# Mutating a minibinder against a Rhizobium DUF982 protein

The target is a DUF982 domain-containing protein from Rhizobium, possibly just one domain of it. Its binding site is mostly helical, with loop residues at the edges, and mixes nonpolar, polar and charged side chains.

Target sequence: MPHDDLEFRLLSEAVQQWYRYYEVTPDEQCSSTLCNAAIDLFNRGYRTADDVATMLIGTYVGRWATRVNMPISSTIH

The starting minibinder, 75 residues long: SRLYRELYALVMRKVKQAREMRAKGYSDEAIKEVIKGLIAHLLFVLVEHDDDEKIKEQVYGLLQYVGEQARKILA

In silico complex, binder last:
Amino acid sequence: MPHDDLEFRLLSEAVQQWYRYYEVTPDEQCSSTLCNAAIDLFNRGYRTADDVATMLIGTYVGRWATRVNMPISSTIH
Amino acid sequence: SRLYRELYALVMRKVKQAREMRAKGYSDEAIKEVIKGLIAHLLFVLVEHDDDEKIKEQVYGLLQYVGEQARKILA
């Protein structure tokens, strides 16, 4: 669990690296998704902004990766 | 600012919730999930206001408080 300023700064920077990589304008839903994922990566042992960002970039691939909520059951609604 | 007051109220509410969970014997994992959700919310405010140093300073202050309280609650 992150707990000091240096750790919080690396997580924030990692999310910003994702936005720069895919050229996405930040928005609340996307940032919330990426920040939750960044904390999970930190808890799994990733300890640099570059390492966390590399994992985010590989997990959320493309400009739309965080915007689609497409569970199979929700397509009926 | 209104944003800061809302974030402060959220932080105090969630830290209180985590303390109560500890007192009731909830697992460390359950308490960590509440704290993780709070940290995630504060981090996304940092990302959304990357160009506003005043808001970022206020949010880093809240994050520092959350980190300190989490260590005490989970100790």

Each step makes one mutation in the incumbent, the best design so far, and is judged against it. Every structure, gain, loss and tie described here is a computational estimate, not a measurement.

## K to E at position 32

Would K to E at position 32 tighten or loosen the predicted grip on the target? Tighten it.

K32, in the binder's second helix, rests against the target's M1, whereas glutamate only grazes it. The contacts do not explain the gain, though an acid may suit the binder's positive K36, one turn away. The E32 variant becomes the incumbent.

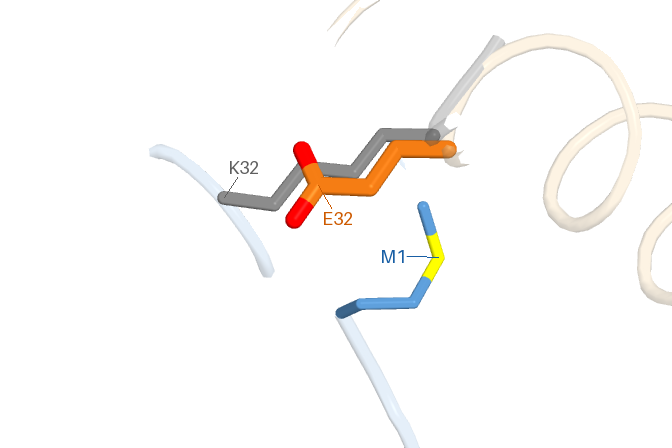
K to E at position 32, with the old side chain in gray, the new one in orange and the target's M1 in blue. Dashes in these pictures mark polar contacts in a single prediction; some don't hold up in repeat predictions, and the text doesn't count them.

## K to R at position 36

If K became R at position 36, would predicted binding suffer? Yes, it would suffer.

K36, in the second helix, lies against the target's M1 and I39 and forms a salt bridge with its D40. Arginine keeps only the I39 contact, and binder A40 parts from target N36. The charge is unchanged, so lysine's slimmer tip probably fits better. K36 stays.

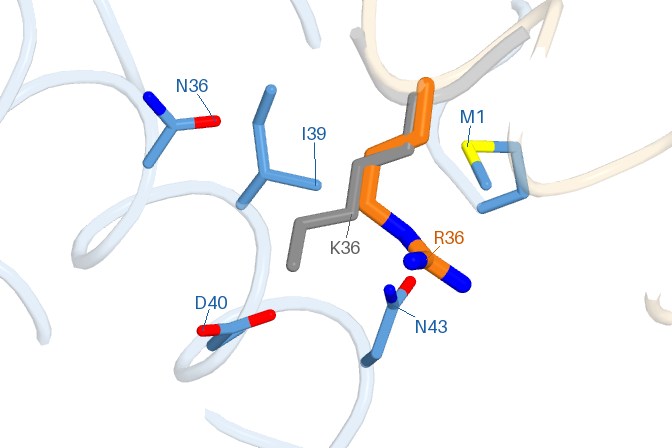
K to R at position 36, with target residues M1, N36, I39 and D40.

## Y to E at position 60

With Y to E at position 60, is modelled binding stronger or weaker? Weaker.

Y60, in the third helix, leans on the target's F8 and R9. Glutamate forms a salt bridge with R9, but leaves F8 and brings a negative charge near the target's acidic D5. The new ion pair apparently cannot make up for that repulsion and the lost aromatic packing. Y60 is kept.

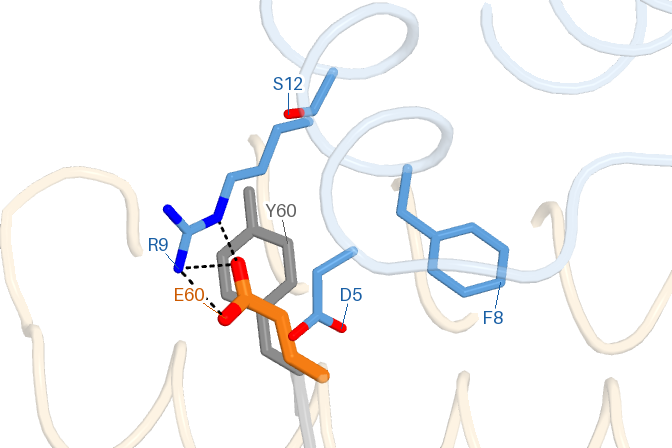
Y to E at position 60, with target residues D5, F8, R9 and S12.

## E to K at position 48

Would E to K at position 48 tighten or loosen the computed grip? Neither, likely.

From the second helix, E48 touches the target's P26 and D27 and hydrogen-bonds to its S31. Lysine finds no lasting partner on the target. Since giving up these contacts changes so little, they seem to contribute little on balance. The incumbent retains E48.

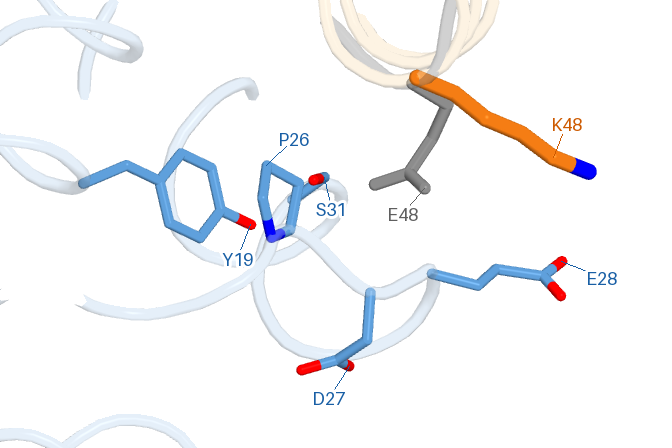
E to K at position 48, with target residues P26, D27, E28 and S31.

## I to F at position 39

If the binder had I to F at position 39, would modelled binding suffer? Yes, it would.

This second-helix isoleucine sits against the target's M1, F8 and I39. Phenylalanine reaches target P2 but loses target I39, and binder L43 comes away from F8. Both side chains are nonpolar, so the likely problem is a larger, flatter shape that disturbs the packing. Isoleucine stays.

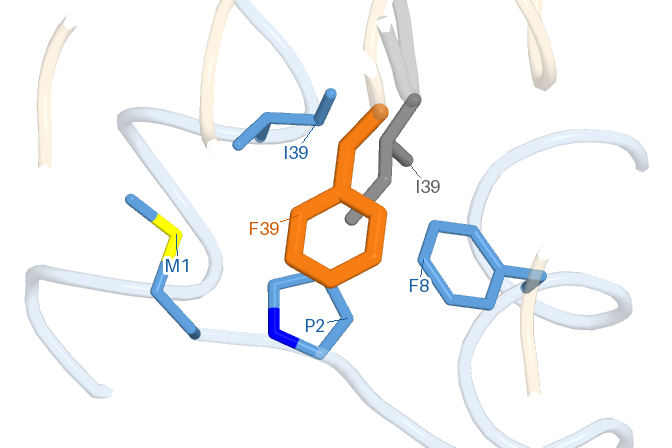
I to F at binder position 39, with target residues M1, P2, F8 and I39.

## A to W at position 40

Which word fits predicted binding after A to W at position 40: stronger or weaker? Much weaker.

A40, in the second helix, meets the target's N36. Tryptophan also touches target S32 and C35 and hydrogen-bonds to the S32 backbone. These added contacts do not account for the drop; plausibly, the helices approach too closely to hold so large a ring without strain. A40 remains.

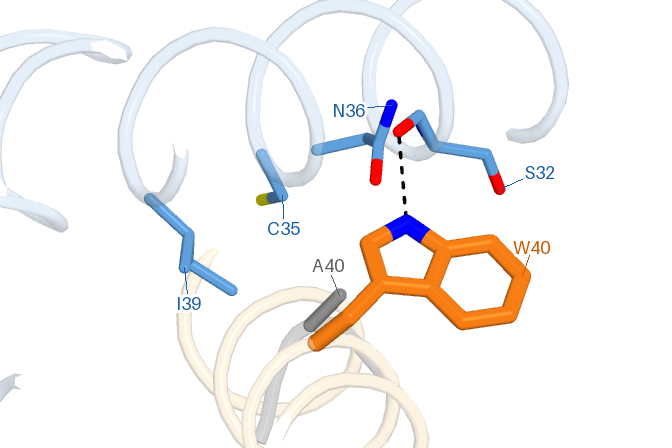
A to W at position 40, with target residues S32, C35, N36 and I39.

## E to L at position 32

Would E to L at position 32 be expected to tighten or loosen the grip? Loosen it.

Leucine restores the packing against the target's M1 that glutamate largely lacks. Lysine and leucine both make that contact and both rank below glutamate, which suggests that negative charge is worth more here than covering M1. E32 is retained.

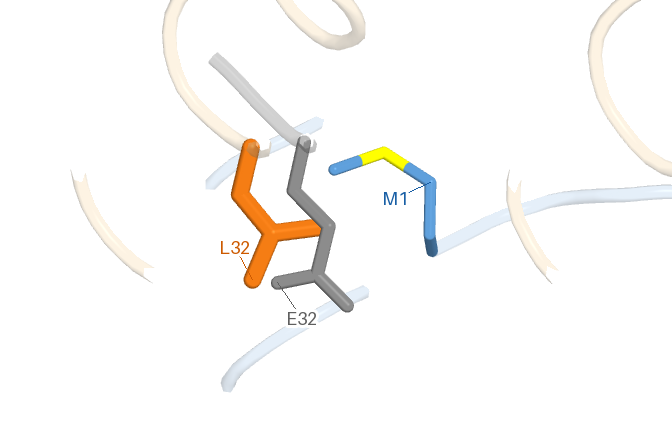
E to L at position 32, with the target's M1.

## L to A at position 43

If L became A at position 43, would computed binding suffer? Yes, severely.

L43 extends from the second helix into a nonpolar patch formed by the target's F8, L11, C35 and I39. With alanine, the binder cannot be placed reliably on the target. A methyl group is presumably too short to fill the space that leucine occupies. L43 stays.

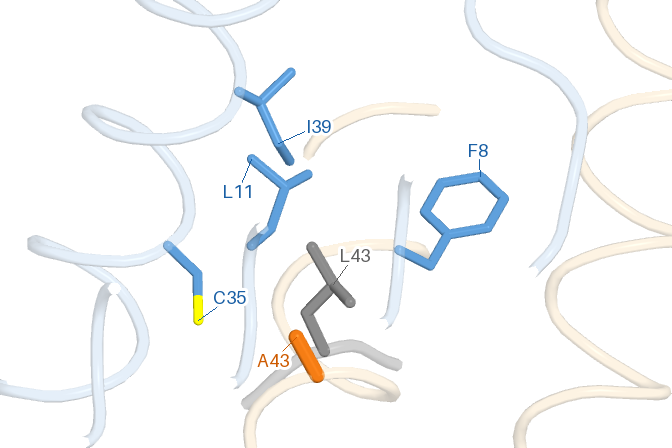
L to A at position 43, with target residues F8, L11, C35 and I39.

## F to Y at position 44

Is predicted binding stronger or weaker with F to Y at position 44? Neither; about equal.

At this second-helix position, either ring lies against the target's E28 and S31. Tyrosine's hydroxyl gains no hydrogen bond to these polar neighbours, so the target seems to meet much the same side chain. The incumbent is unchanged.

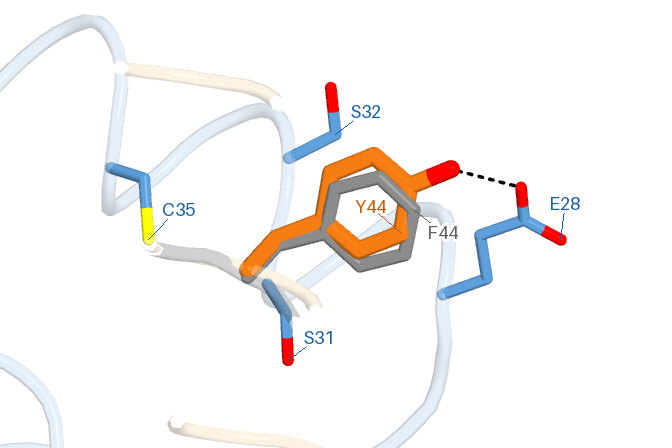
F to Y at position 44, with target residues E28, S31, S32 and C35.

## Y to Q at position 60

Would Y to Q at position 60 tighten or loosen the modelled grip? Loosen it.

Where tyrosine presses against the target's F8 and R9, glutamine only brushes them and the nearby D5. Glutamine is neutral, so charge repulsion cannot explain both losses at this position. The likelier common cause is removal of the broad aromatic ring. Y60 is kept.

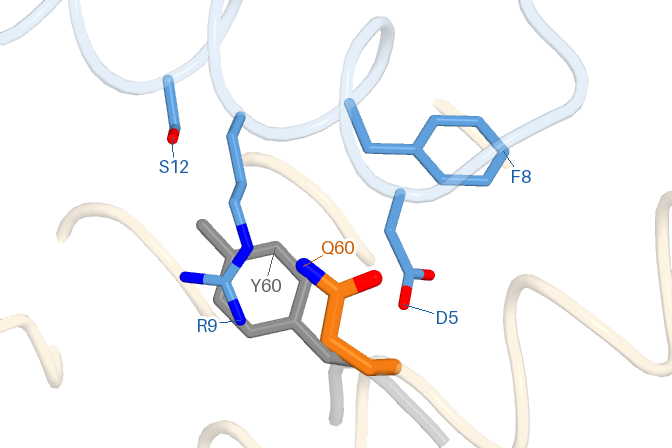
Y to Q at position 60, with target residues D5, F8, R9 and S12.

## L to Y at position 43

If L to Y were made at position 43, would predicted binding suffer? Yes, greatly.

Leucine nestles among the target's F8, L11, C35 and I39, while the tyrosine variant yields no dependable bound structure. Tyrosine may be too large for the patch, and its hydroxyl costly to bury. Taken with the alanine result, this points to a need for a medium-sized nonpolar side chain. L43 remains.

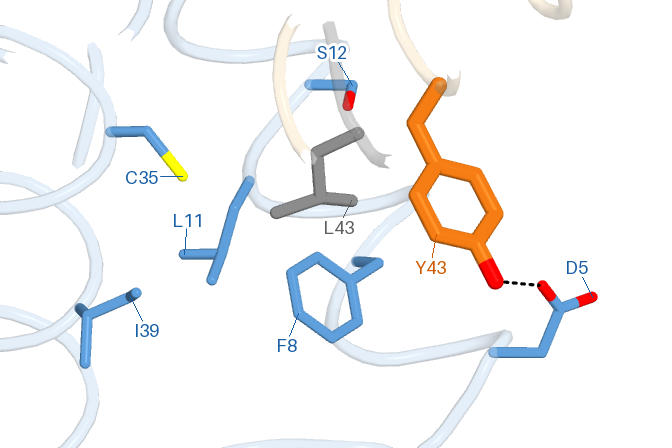
L to Y at position 43, with target residues including F8, L11, C35 and I39.

## K to Y at position 36

Stronger or weaker: which describes computed binding after K to Y at position 36? Far weaker.

Tyrosine keeps lysine's contacts with the target's M1 and I39 but cannot form the salt bridge to D40. Nearby, binder I39 loses target M1 and binder A40 loses target N36, although binder A70 now reaches M1. Arginine also loses the bridge, which suggests that it matters; the rigid ring may cost more by unsettling its neighbours. K36 stays.

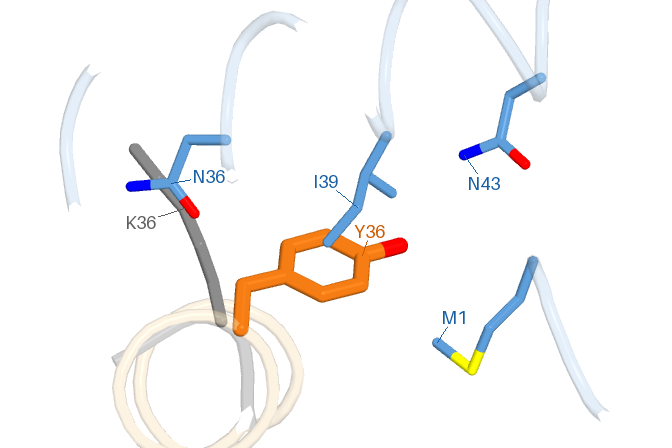
K to Y at position 36, with the old binder laid onto the new pose beside target residues M1, N36, I39 and N43.

## F to A at position 44

Would F to A at position 44 tighten or loosen the predicted grip? Tighten it, by a large margin.

Phenylalanine touches the target's E28 and S31, and alanine only S31. Binder E48 now settles against both, giving up target P26 and its hydrogen bond to S31. Since phenylalanine and tyrosine fare alike, either ring may crowd this polar stretch, with alanine allowing an easier fit. The A44 variant becomes the incumbent.

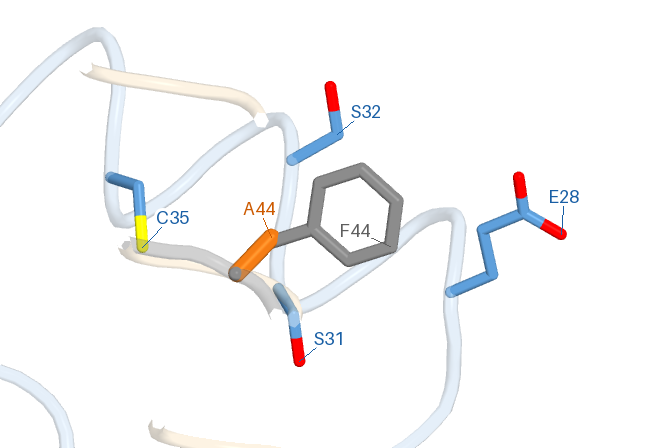
F to A at position 44, with target residues E28, S31, S32 and C35.

## L to F at position 63

If L became F at position 63, would modelled binding suffer? Yes, it would decline.

L63, in the third helix, rests on the target's F8. Phenylalanine keeps F8 and extends to target P2, H3 and D4. Other contacts shift too: binder L46 gains target F8 and S12, while binder I39 loses P2 and binder E48 loses E28. The ring may be displacing the target's N-terminal segment, offsetting its wider reach. L63 is retained.

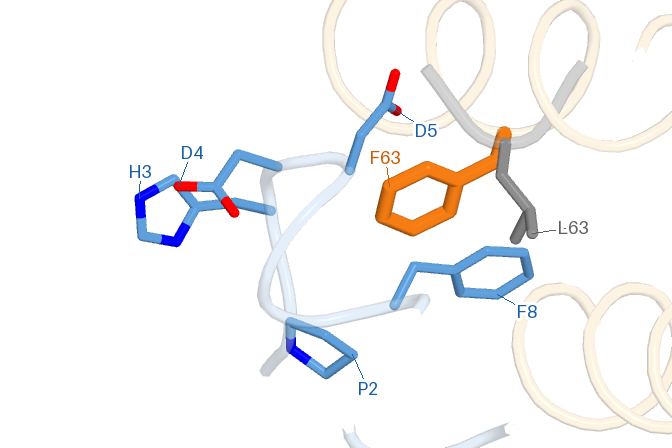
L to F at position 63, with target residues P2, H3, D4 and F8.

## V to L at position 47

Is binding expected to be stronger or weaker with V to L at position 47? Neither; roughly the same.

V47, in the second helix, touches the target's S12, V15, Q16 and Y19, with a backbone hydrogen bond to Q16. Leucine still touches V15 and Q16 but trades the rest for target S31, while binder E48 gains a hydrogen bond to the target's E28 backbone. The exchanges appear to cancel, and V47 stays.

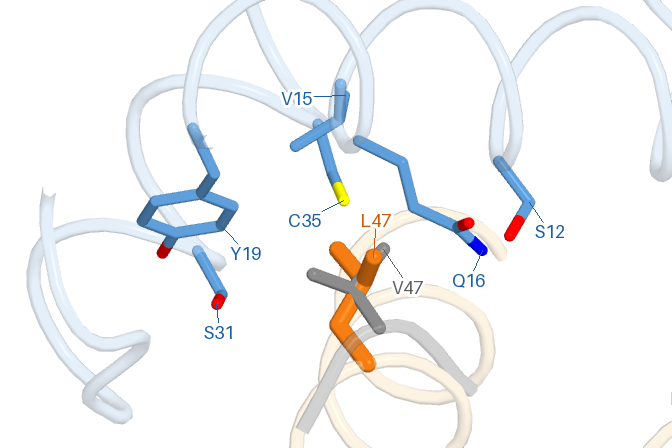
V to L at position 47, with target residues S12, V15, Q16, Y19 and S31.

## Q to V at position 64

Would Q to V at position 64 tighten or loosen the computed grip? Tighten it.

Q64, in the third helix, only skims the target's F8. Valine sits against target D5, and binder E57 gains a salt bridge with target R9. The compact side chain may help this helix seat itself, so part of the benefit could be indirect. V64 is carried forward.

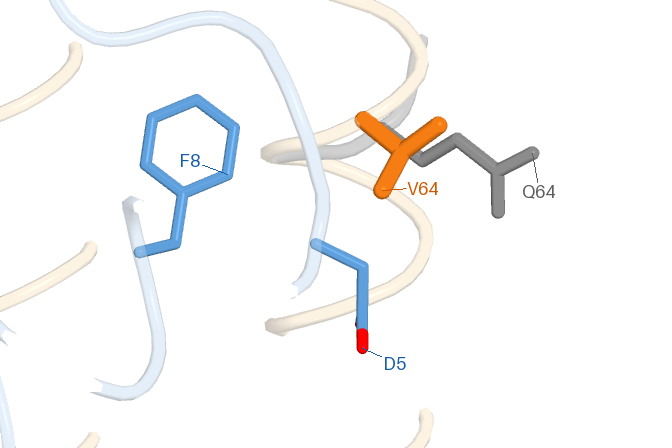
Q to V at position 64, with target residues D5 and F8.

## The resulting design

The best design overall combines K to E at position 32, F to A at position 44 and Q to V at position 64. It ranks far above the start in the predictions, and its interface is modelled with confidence.

Its sequence: SRLYRELYALVMRKVKQAREMRAKGYSDEAIEEVIKGLIAHLLAVLVEHDDDEKIKEQVYGLLVYVGEQARKILA

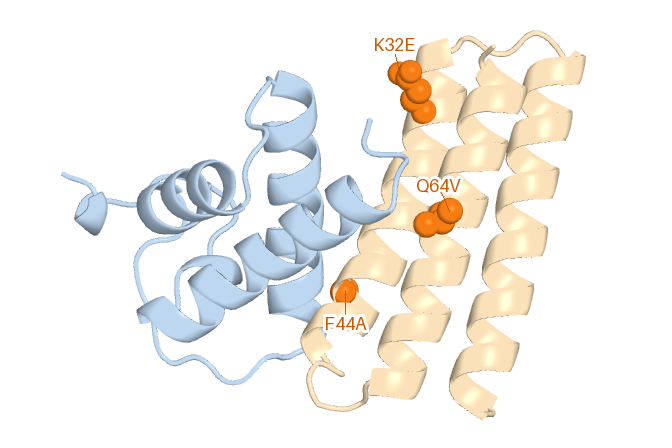
The whole final complex, with the target in pale blue, the binder in pale orange and the side chains that differ from the start as orange spheres.

## What this target wants from a binder

The predictions favor a closely fitted nonpolar centre. Binder L43 fills the patch formed by the target's F8, L11, C35 and I39, supported by isoleucine at binder position 39 and leucine at 63. Around it, they favor lysine at 36 to pair with target D40, and an aromatic ring at 60 against target F8 and R9.

Small side chains are preferred at binder positions 40 and 44, facing the target helix that carries S31, C35 and N36. Glutamate is the best residue tried at 32, and compact valine does better than glutamine at 64. Position 47 accepts valine or leucine, and 48 tolerates a charge reversal.

The predictions argue against replacing L43 with something much smaller or bulkier, losing the salt bridge at 36, removing the ring at 60, or placing aromatic rings at 36, 39, 40, 44 or 63. On this target, a side chain that fits its space tends to be predicted to bind better than one that simply touches more residues.